# Heavy-chain mutations in an antibody Fv against a lipoyl-binding domain

A methionine in a surface loop was the most distinctive residue of the site on the target, a lipoyl-binding domain-containing protein from Actinomycetota. All structures and effects on binding below were computed, not measured.

Target sequence: MEEVFVPAVGMAMDNVVLLEWLKNPGDQVNAGDVIAIIETDKTTMDLTCETSGTLGAHRYAINSEVPAGQTIAVVLAPGESE

Starting Fv: VH: QVQLQESGPGLVKPSETLSLTCTVSGFSIRRAVWHWVRQAPGKGLEWLGVINSEGSTVYNTPFTSRLTISVDTSKNQFSLKLSSVTAADTAVYYCARMFHRALDHWGQGTLVTVSS VL: EIVLTQSPDFQSVTPKEKVTITCRASQSVSDYLHWYQQKPDQSPKLLIKHASTLASGIPSRFSGSGSGTDFTLTINSLEAEDAATYYCQQSEDEILTFGQGTKLEIK

This is the structural model for those sequences.
Amino acid sequence: MEEVFVPAVGMAMDNVVLLEWLKNPGDQVNAGDVIAIIETDKTTMDLTCETSGTLGAHRYAINSEVPAGQTIAVVLAPGESE
Amino acid sequence: QVQLQESGPGLVKPSETLSLTCTVSGFSIRRAVWHWVRQAPGKGLEWLGVINSEGSTVYNTPFTSRLTISVDTSKNQFSLKLSSVTAADTAVYYCARMFHRALDHWGQGTLVTVSS
Amino acid sequence: EIVLTQSPDFQSVTPKEKVTITCRASQSVSDYLHWYQQKPDQSPKLLIKHASTLASGIPSRFSGSGSGTDFTLTINSLEAEDAATYYCQQSEDEILTFGQGTKLEIK
Repeated sequence: MEEVFVPAVGMAMDNVVLLEWLKNPGDQVNAGDVIAIIETDKTTMDLTCETSGTLGAHRYAINSEVPAGQTIAVVLAPGESE
Repeated sequence: QVQLQESGPGLVKPSETLSLTCTVSGFSIRRAVWHWVRQAPGKGLEWLGVINSEGSTVYNTPFTSRLTISVDTSKNQFSLKLSSVTAADTAVYYCARMFHRALDHWGQGTLVTVSS
Repeated sequence: EIVLTQSPDFQSVTPKEKVTITCRASQSVSDYLHWYQQKPDQSPKLLIKHASTLASGIPSRFSGSGSGTDFTLTINSLEAEDAATYYCQQSEDEILTFGQGTKLEIK
């Protein structure tokens, strides 16, 4: 499985805010698809997946703080479960 | 569990380049920010510099002309090169992970001696 | 450069006593001040992050306080295993700095 995570933004790894989910649990996703949008202290950015598969559960709610480096969802291969 | 391990030559001649690699296991190097810190024998901790997952660096002021930190995400490694070394560069060199502003995991350290 | 000055440089203490180590920053570091313990021939270990939050696995006899420029590490009821050198470190600035260290010895 692939872990979709908040990248290590900046030099301090401050928390980000999850603004929006663009894919839902159970959705089929393709490599390069935008899964979510986050807000850093400087800008917003897209979080993309690197593999194709089925999106797992949302681990954070919209408007919640997410520690940089944390997984927000997984992409599952056929037959894989969380 | 996250483990960091420094590797490289323990002896370097004056004026040459000190080169070290930190191998990270149990954690993706892309998910944190990575530091080098050194400690001369019997002395305190001295911060050298940092690299993030995008390859951006910040170096401590005395080292800006001699220090290069790089990252190789495919090998889950980051590296240190310090050019034009002198005896003053003899130290134990540590790599460390920064997670949320604190250095929460450290390598075991490797002694590098600069000697003729 | 933000200079961190620790006090004292060394201290010899009796087990079960309370130990206080201070760290003063040359300018405000907010709460981005962290404490590390280093035993002889070992790597530093994170004790306290963000001035007052215990790192994972650290005994509750350790505590930290302060903000801005004045910070304190406290060891309530010192144990023999606490003999070590203690460092404060700030990450407010993009250039990190450490205090000079405080060596604790057990009587």

Numbering ran sequentially along each chain and followed no antibody convention. In the starting model, that methionine, target Met11, lay against heavy Val33, Val50, Asn52 and Val58. Heavy Arg30 and Arg31 in CDR-H1 met the strand carrying target Phe5, while CDR-H3 covered target Ala12, Met13 and Asp14.

## 1. Heavy V33L

The predicted effect of heavy V33L on binding was negligible, and the starting Fv remained the running best. Heavy Val33 in CDR-H1 had touched target Met11 and Met13, whereas the longer leucine touched Met11 and Ala12. Heavy Arg101 lost its hold on target Ala12, suggesting a trade of contacts with no net gain.

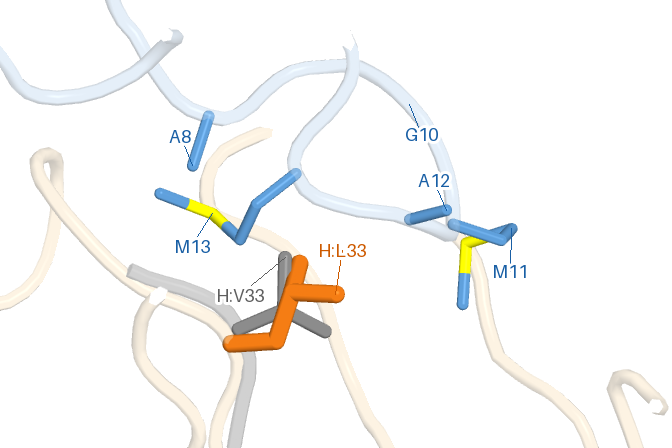
Heavy V33L near target Met11, Ala12 and Met13, with the old side chain in gray, the new one in orange and target residues in blue. In every panel, a dashed line is a polar contact in that particular model; the text goes by what most predictions agree on, which may be fewer bonds.

## 2. Heavy T57S

With heavy T57S, modelled association was on par with the running best, and the mutation was dropped. Both side chains only grazed target Met11 from CDR-H2, so the threonine methyl group probably contributed little.

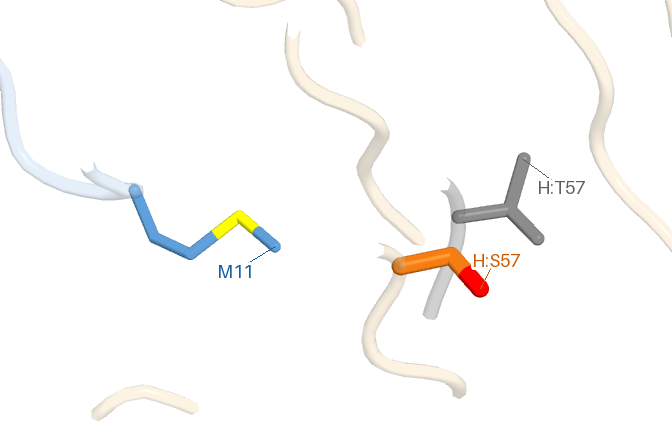
Heavy T57S beside target Met11.

## 3. Heavy R101N

Introducing heavy R101N conserved the predicted affinity, and arginine was kept. In CDR-H3, asparagine still contacted target Ala12 and hydrogen-bonded to its backbone, but gave up the salt bridge to target Asp14. Heavy Ser53 gained hydrogen bonding to the backbone of target Ala8. Either the salt bridge was worth little or this gain offset it.

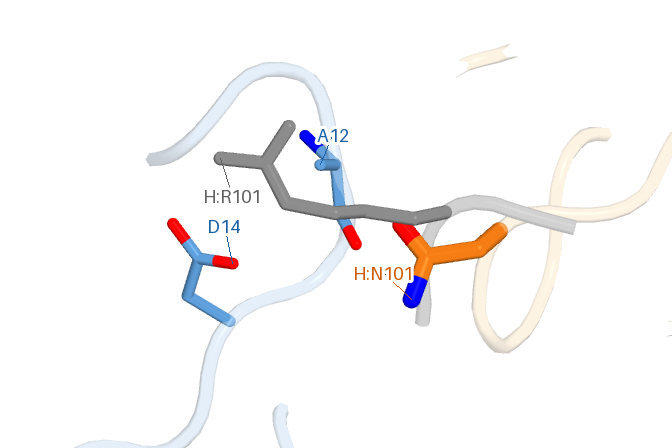
Heavy R101N with target Ala12 and Asp14.

## 4. Heavy M98E

Bearing heavy M98E, the Fv was expected to bind with about the same strength, and the running best stood. Heavy Met98 in CDR-H3 had rested on target Ala12, while glutamate merely brushed target Met11 and Met13. Heavy Arg101 also let go of target Ala12, which implied that these alanine contacts were dispensable.

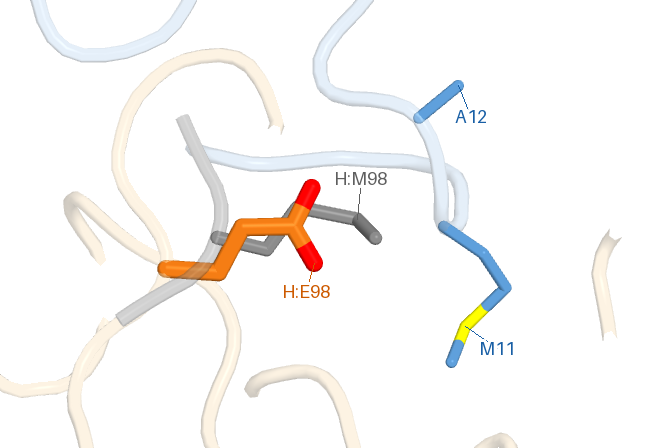
Heavy M98E near target Met11 and Ala12.

## 5. Heavy R31V

The prediction for heavy R31V was, in short, far worse, and the mutation was discarded. Heavy Arg31 had formed a salt bridge with target Glu3, lain against Phe5, and hydrogen-bonded to Thr71 and the Gly69 backbone. The variant could not be placed reliably on the target, plausibly because valine lacks the reach, charge and hydrogen-bond donors for that network.

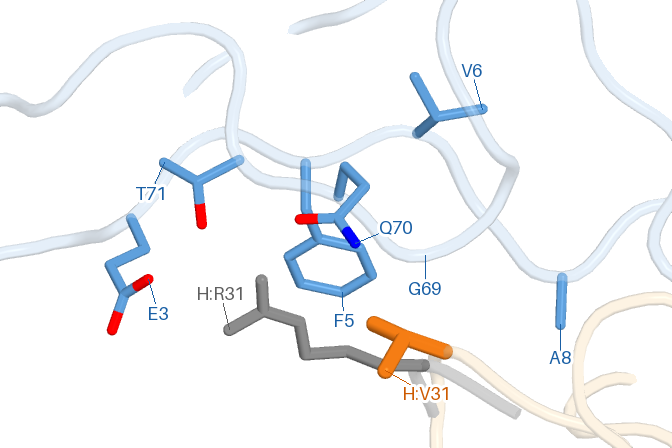
Heavy R31V, overlaid on the earlier design's pose, with target Glu3, Phe5, Gly69 and Thr71.

## 6. Heavy N52Y

Heavy N52Y had an unfavorable computed effect on binding and was not retained. Heavy Asn52 in CDR-H2 had sat against target Met11, and with tyrosine the docking became uncertain. The large ring may have crowded the methionine, although no dependable structure was available to confirm this.

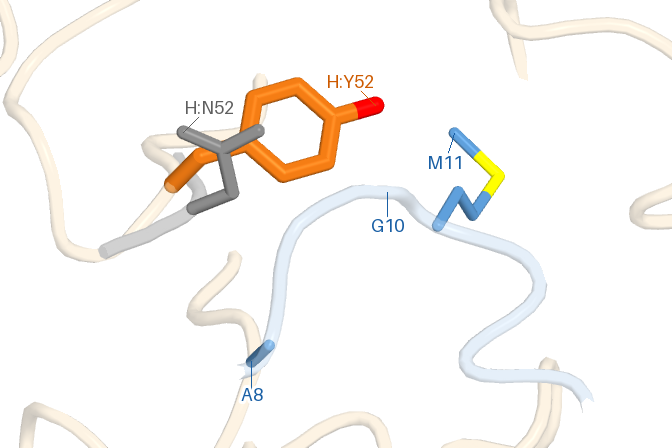
Heavy N52Y near target Ala8, Gly10 and Met11.

## 7. Heavy R31Y

For the Fv carrying heavy R31Y, predicted association was strongly disfavored relative to the running best, so arginine stayed. No trustworthy binding geometry emerged. Tyrosine could in principle stack on target Phe5 but, like valine, could not form a salt bridge with target Glu3. Both results pointed to the arginine's charge and hydrogen bonds as more important than bulk alone.

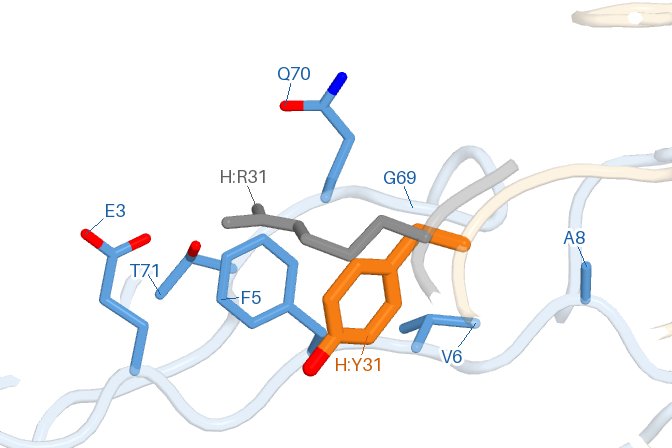
Heavy R31Y with target Glu3, Phe5, Gly69 and Thr71.

## 8. Heavy V33L + S56E + A102P

Introduced together, heavy V33L + S56E + A102P improved the predicted affinity and became the running best. Heavy Ser56 in CDR-H2 had hardly reached target Met11, whereas glutamate formed a salt bridge with target Lys42. Heavy Leu33 kept the valine's contacts with target Met11 and Met13, and heavy position 102 in CDR-H3 had no consistent contact before or after.

Elsewhere, heavy Ser28 came against target Phe5, heavy Asn52 hydrogen-bonded to the target Gly10 backbone, and heavy Arg101 released target Ala12 and Asp14. The new charge pair may have helped, as may loop stiffening by proline. V33L alone had been neutral and the other mutations were never isolated, so none could be credited individually.

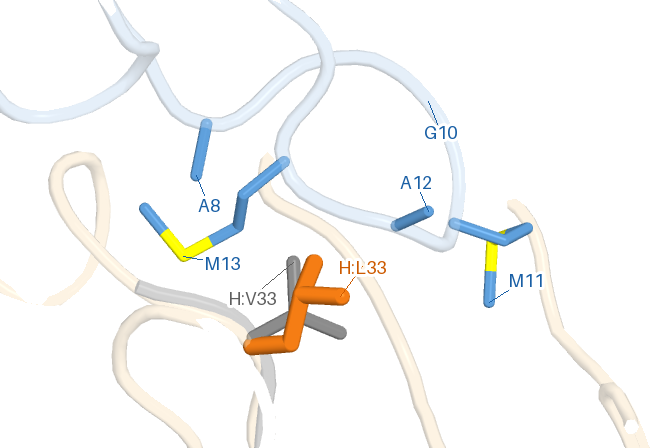
Heavy V33L among target Gly10, Met11, Ala12 and Met13.

## 9. Heavy S53Y

With heavy S53Y added, the Fv was predicted to bind more strongly, and this design became the running best. Heavy Ser53 in CDR-H2 had hydrogen-bonded to the backbone of target Ala8. Tyrosine instead spread across target Pro7, Ala8 and Val9, a nonpolar stretch well suited to an aromatic ring. That packing apparently outweighed the contacts lost between heavy Glu54 and target Val9, heavy Val58 and target Met11, and heavy Glu56 and target Lys42.

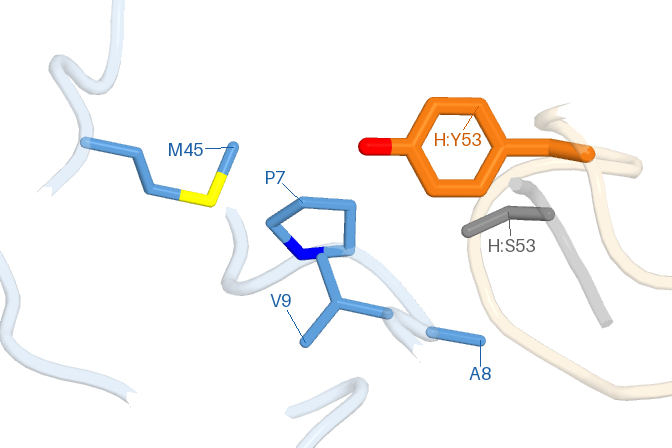
Heavy S53Y with target Pro7, Ala8, Val9 and Met45.

## 10. Heavy L33D + Y53M + H100M

Heavy L33D + Y53M + H100M was, simply put, far worse in predicted binding and was rejected. Heavy Leu33 had contacted target Met11 and Met13, and heavy Tyr53 had covered target Pro7 to Val9. Heavy His100 in CDR-H3 had touched target Met13 and Pro67 and hydrogen-bonded to the Ala68 backbone. The variant found no reliable orientation. Placing a carboxylate between methionines was a plausible cost, but could not be separated from the loss of either ring.

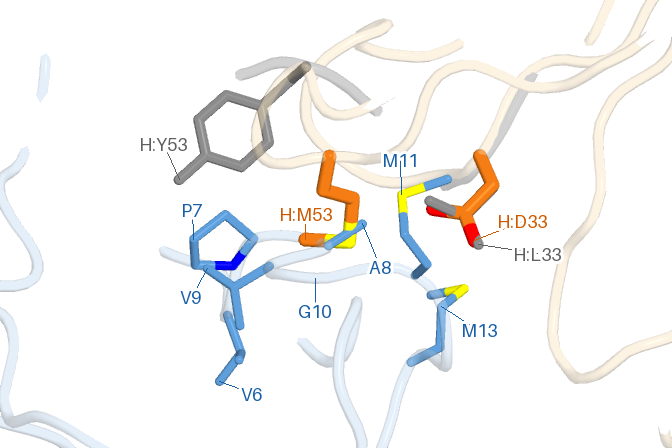
Heavy L33D + Y53M, overlaid on the earlier design's pose, with target Pro7, Ala8, Val9, Met11 and Met13.

## 11. Heavy L33Y + Y53W + E54R

The modelled effect of heavy L33Y + Y53W + E54R was highly unfavorable, and none was kept. Heavy Tyr33 retained target Met11, exchanged Met13 for Ala8 and hydrogen-bonded to the Val9 backbone. Heavy Trp53 covered target Pro7 and Ala8, bonding to the latter's backbone, but no longer covered Val9. Heavy Arg54, like the glutamate before it, scarcely met the target.

Heavy Asn52, Val58 and Met98 gained contacts, while heavy Ser28 left target Phe5 and heavy Phe99 left target Met13. The larger rings may have displaced the target loop, but the contacts did not readily explain so large a decline.

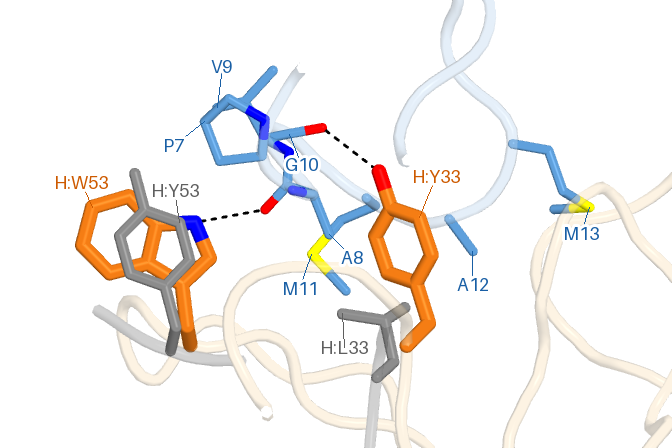
Heavy L33Y + Y53W along the target loop from Pro7 to Met13.

## 12. Heavy R30F

For heavy R30F, computed association roughly matched the running best, which was retained. Phenylalanine, like arginine, leaned on target Phe5 and made a backbone-to-backbone hydrogen bond with target Ala8. The arginine's initial salt bridge to target Glu50 was already absent from the running best, so its charge seemed unnecessary here, in contrast to that of neighboring heavy Arg31.

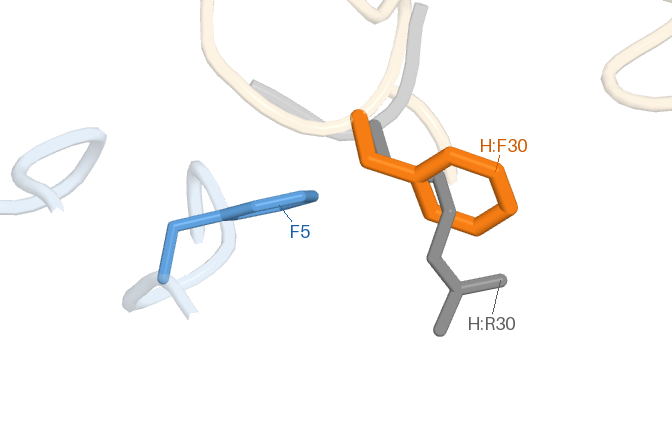
Heavy R30F beside target Phe5.

## 13. Heavy S28P

Introducing heavy S28P raised the predicted affinity, and the mutation was carried forward. Both serine and proline touched target Phe5 from CDR-H1. Farther away, heavy Glu56 regained its salt bridge with target Lys42, and heavy Val58 returned to target Met11. Proline may have offered the aromatic ring a better nonpolar partner, or restrained CDR-H1 in a way that seated the whole interface.

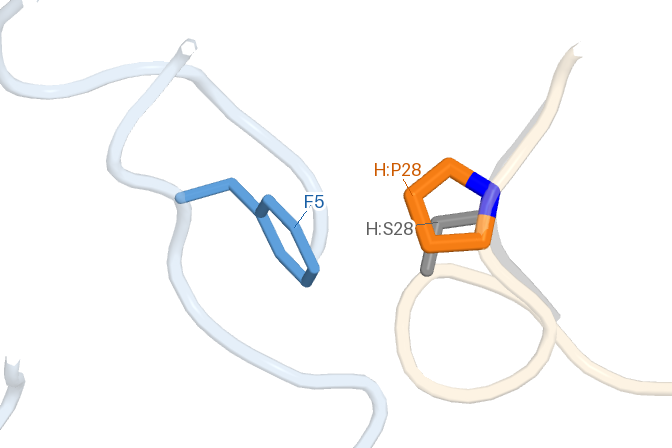
Heavy S28P next to target Phe5.

## 14. Heavy L33W + I51F + E56Y

Bearing heavy L33W + I51F + E56Y, the Fv was expected to bind far less strongly, and the design was set aside. Heavy Trp33 lay against target Gly10 and Met11 and hydrogen-bonded to the Ala8 and Gly10 backbone, but lost Met13. Heavy Ile51 in CDR-H2 had skimmed target Met11, and heavy Glu56 had paired with target Lys42. Neither replacement made a persistent contact.

CDR-H3 gained packing on target Met11 to Met13, yet heavy Asn52 lost target Gly10 and Met11, and heavy Tyr53 lost target Val9. Crowding by tryptophan and removal of the salt bridge were both possible causes.

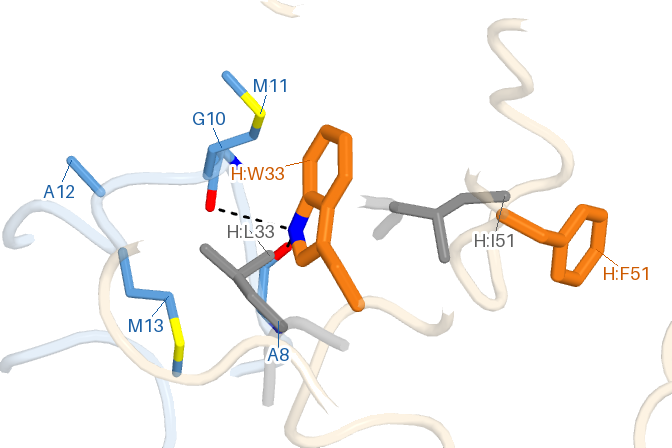
Heavy L33W + I51F with target Ala8, Gly10, Met11 and Met13.

## 15. Heavy V58I

In a word, the prediction for heavy V58I was neutral, and valine was kept. Both residues contacted target Met11 from CDR-H2, so the extra carbon appeared to be tolerated without adding useful packing.

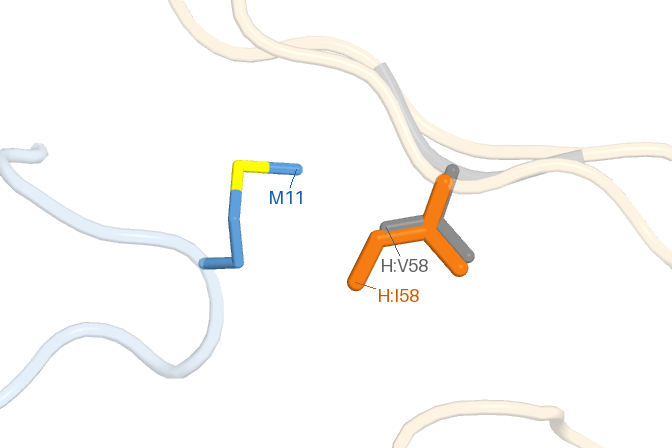
Heavy V58I beside target Met11.

## The best design and the target's preferences

Design 13 was the best overall, with predicted binding far better than that of the starting Fv. It carried heavy S28P + V33L + S53Y + S56E + A102P and an unchanged light chain, and its interface was modelled with confidence.

Final Fv: VH: QVQLQESGPGLVKPSETLSLTCTVSGFPIRRALWHWVRQAPGKGLEWLGVINYEGETVYNTPFTSRLTISVDTSKNQFSLKLSSVTAADTAVYYCARMFHRPLDHWGQGTLVTVSS VL: EIVLTQSPDFQSVTPKEKVTITCRASQSVSDYLHWYQQKPDQSPKLLIKHASTLASGIPSRFSGSGSGTDFTLTINSLEAEDAATYYCQQSEDEILTFGQGTKLEIK

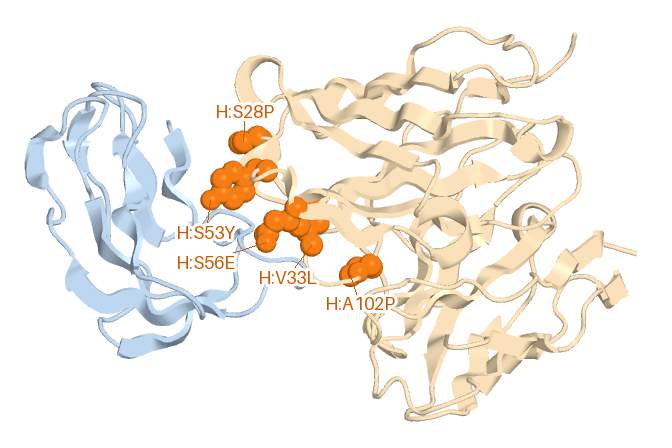
The whole final complex, with the target in pale blue, the Fv in pale orange and side chains that differ from the start as orange spheres.

The predictions most clearly favored arginine at heavy position 31, where it joined target Glu3, Phe5, Gly69 and Thr71. Around target Met11 they favored modestly sized, mostly nonpolar side chains: heavy Leu33 or Val33, Val50, Asn52, and Val58 or Ile58. The individually supported gains were heavy Tyr53 over target Pro7 to Val9 and heavy Pro28 against target Phe5. An acid at heavy position 56 complemented target Lys42, though its benefit was not isolated. Heavy Phe99 and His100 completed the interface at target Met13 and Pro67 to Gln70, while heavy positions 30, 57, 98 and 101 tolerated the replacements tried.

The predictions argued against replacing heavy Arg31 or putting tyrosine at heavy position 52. They also disfavored every design with an acidic or aromatic residue at heavy position 33, although each carried other mutations. The safest choice there, against target Met11 and Met13, remained a compact aliphatic side chain.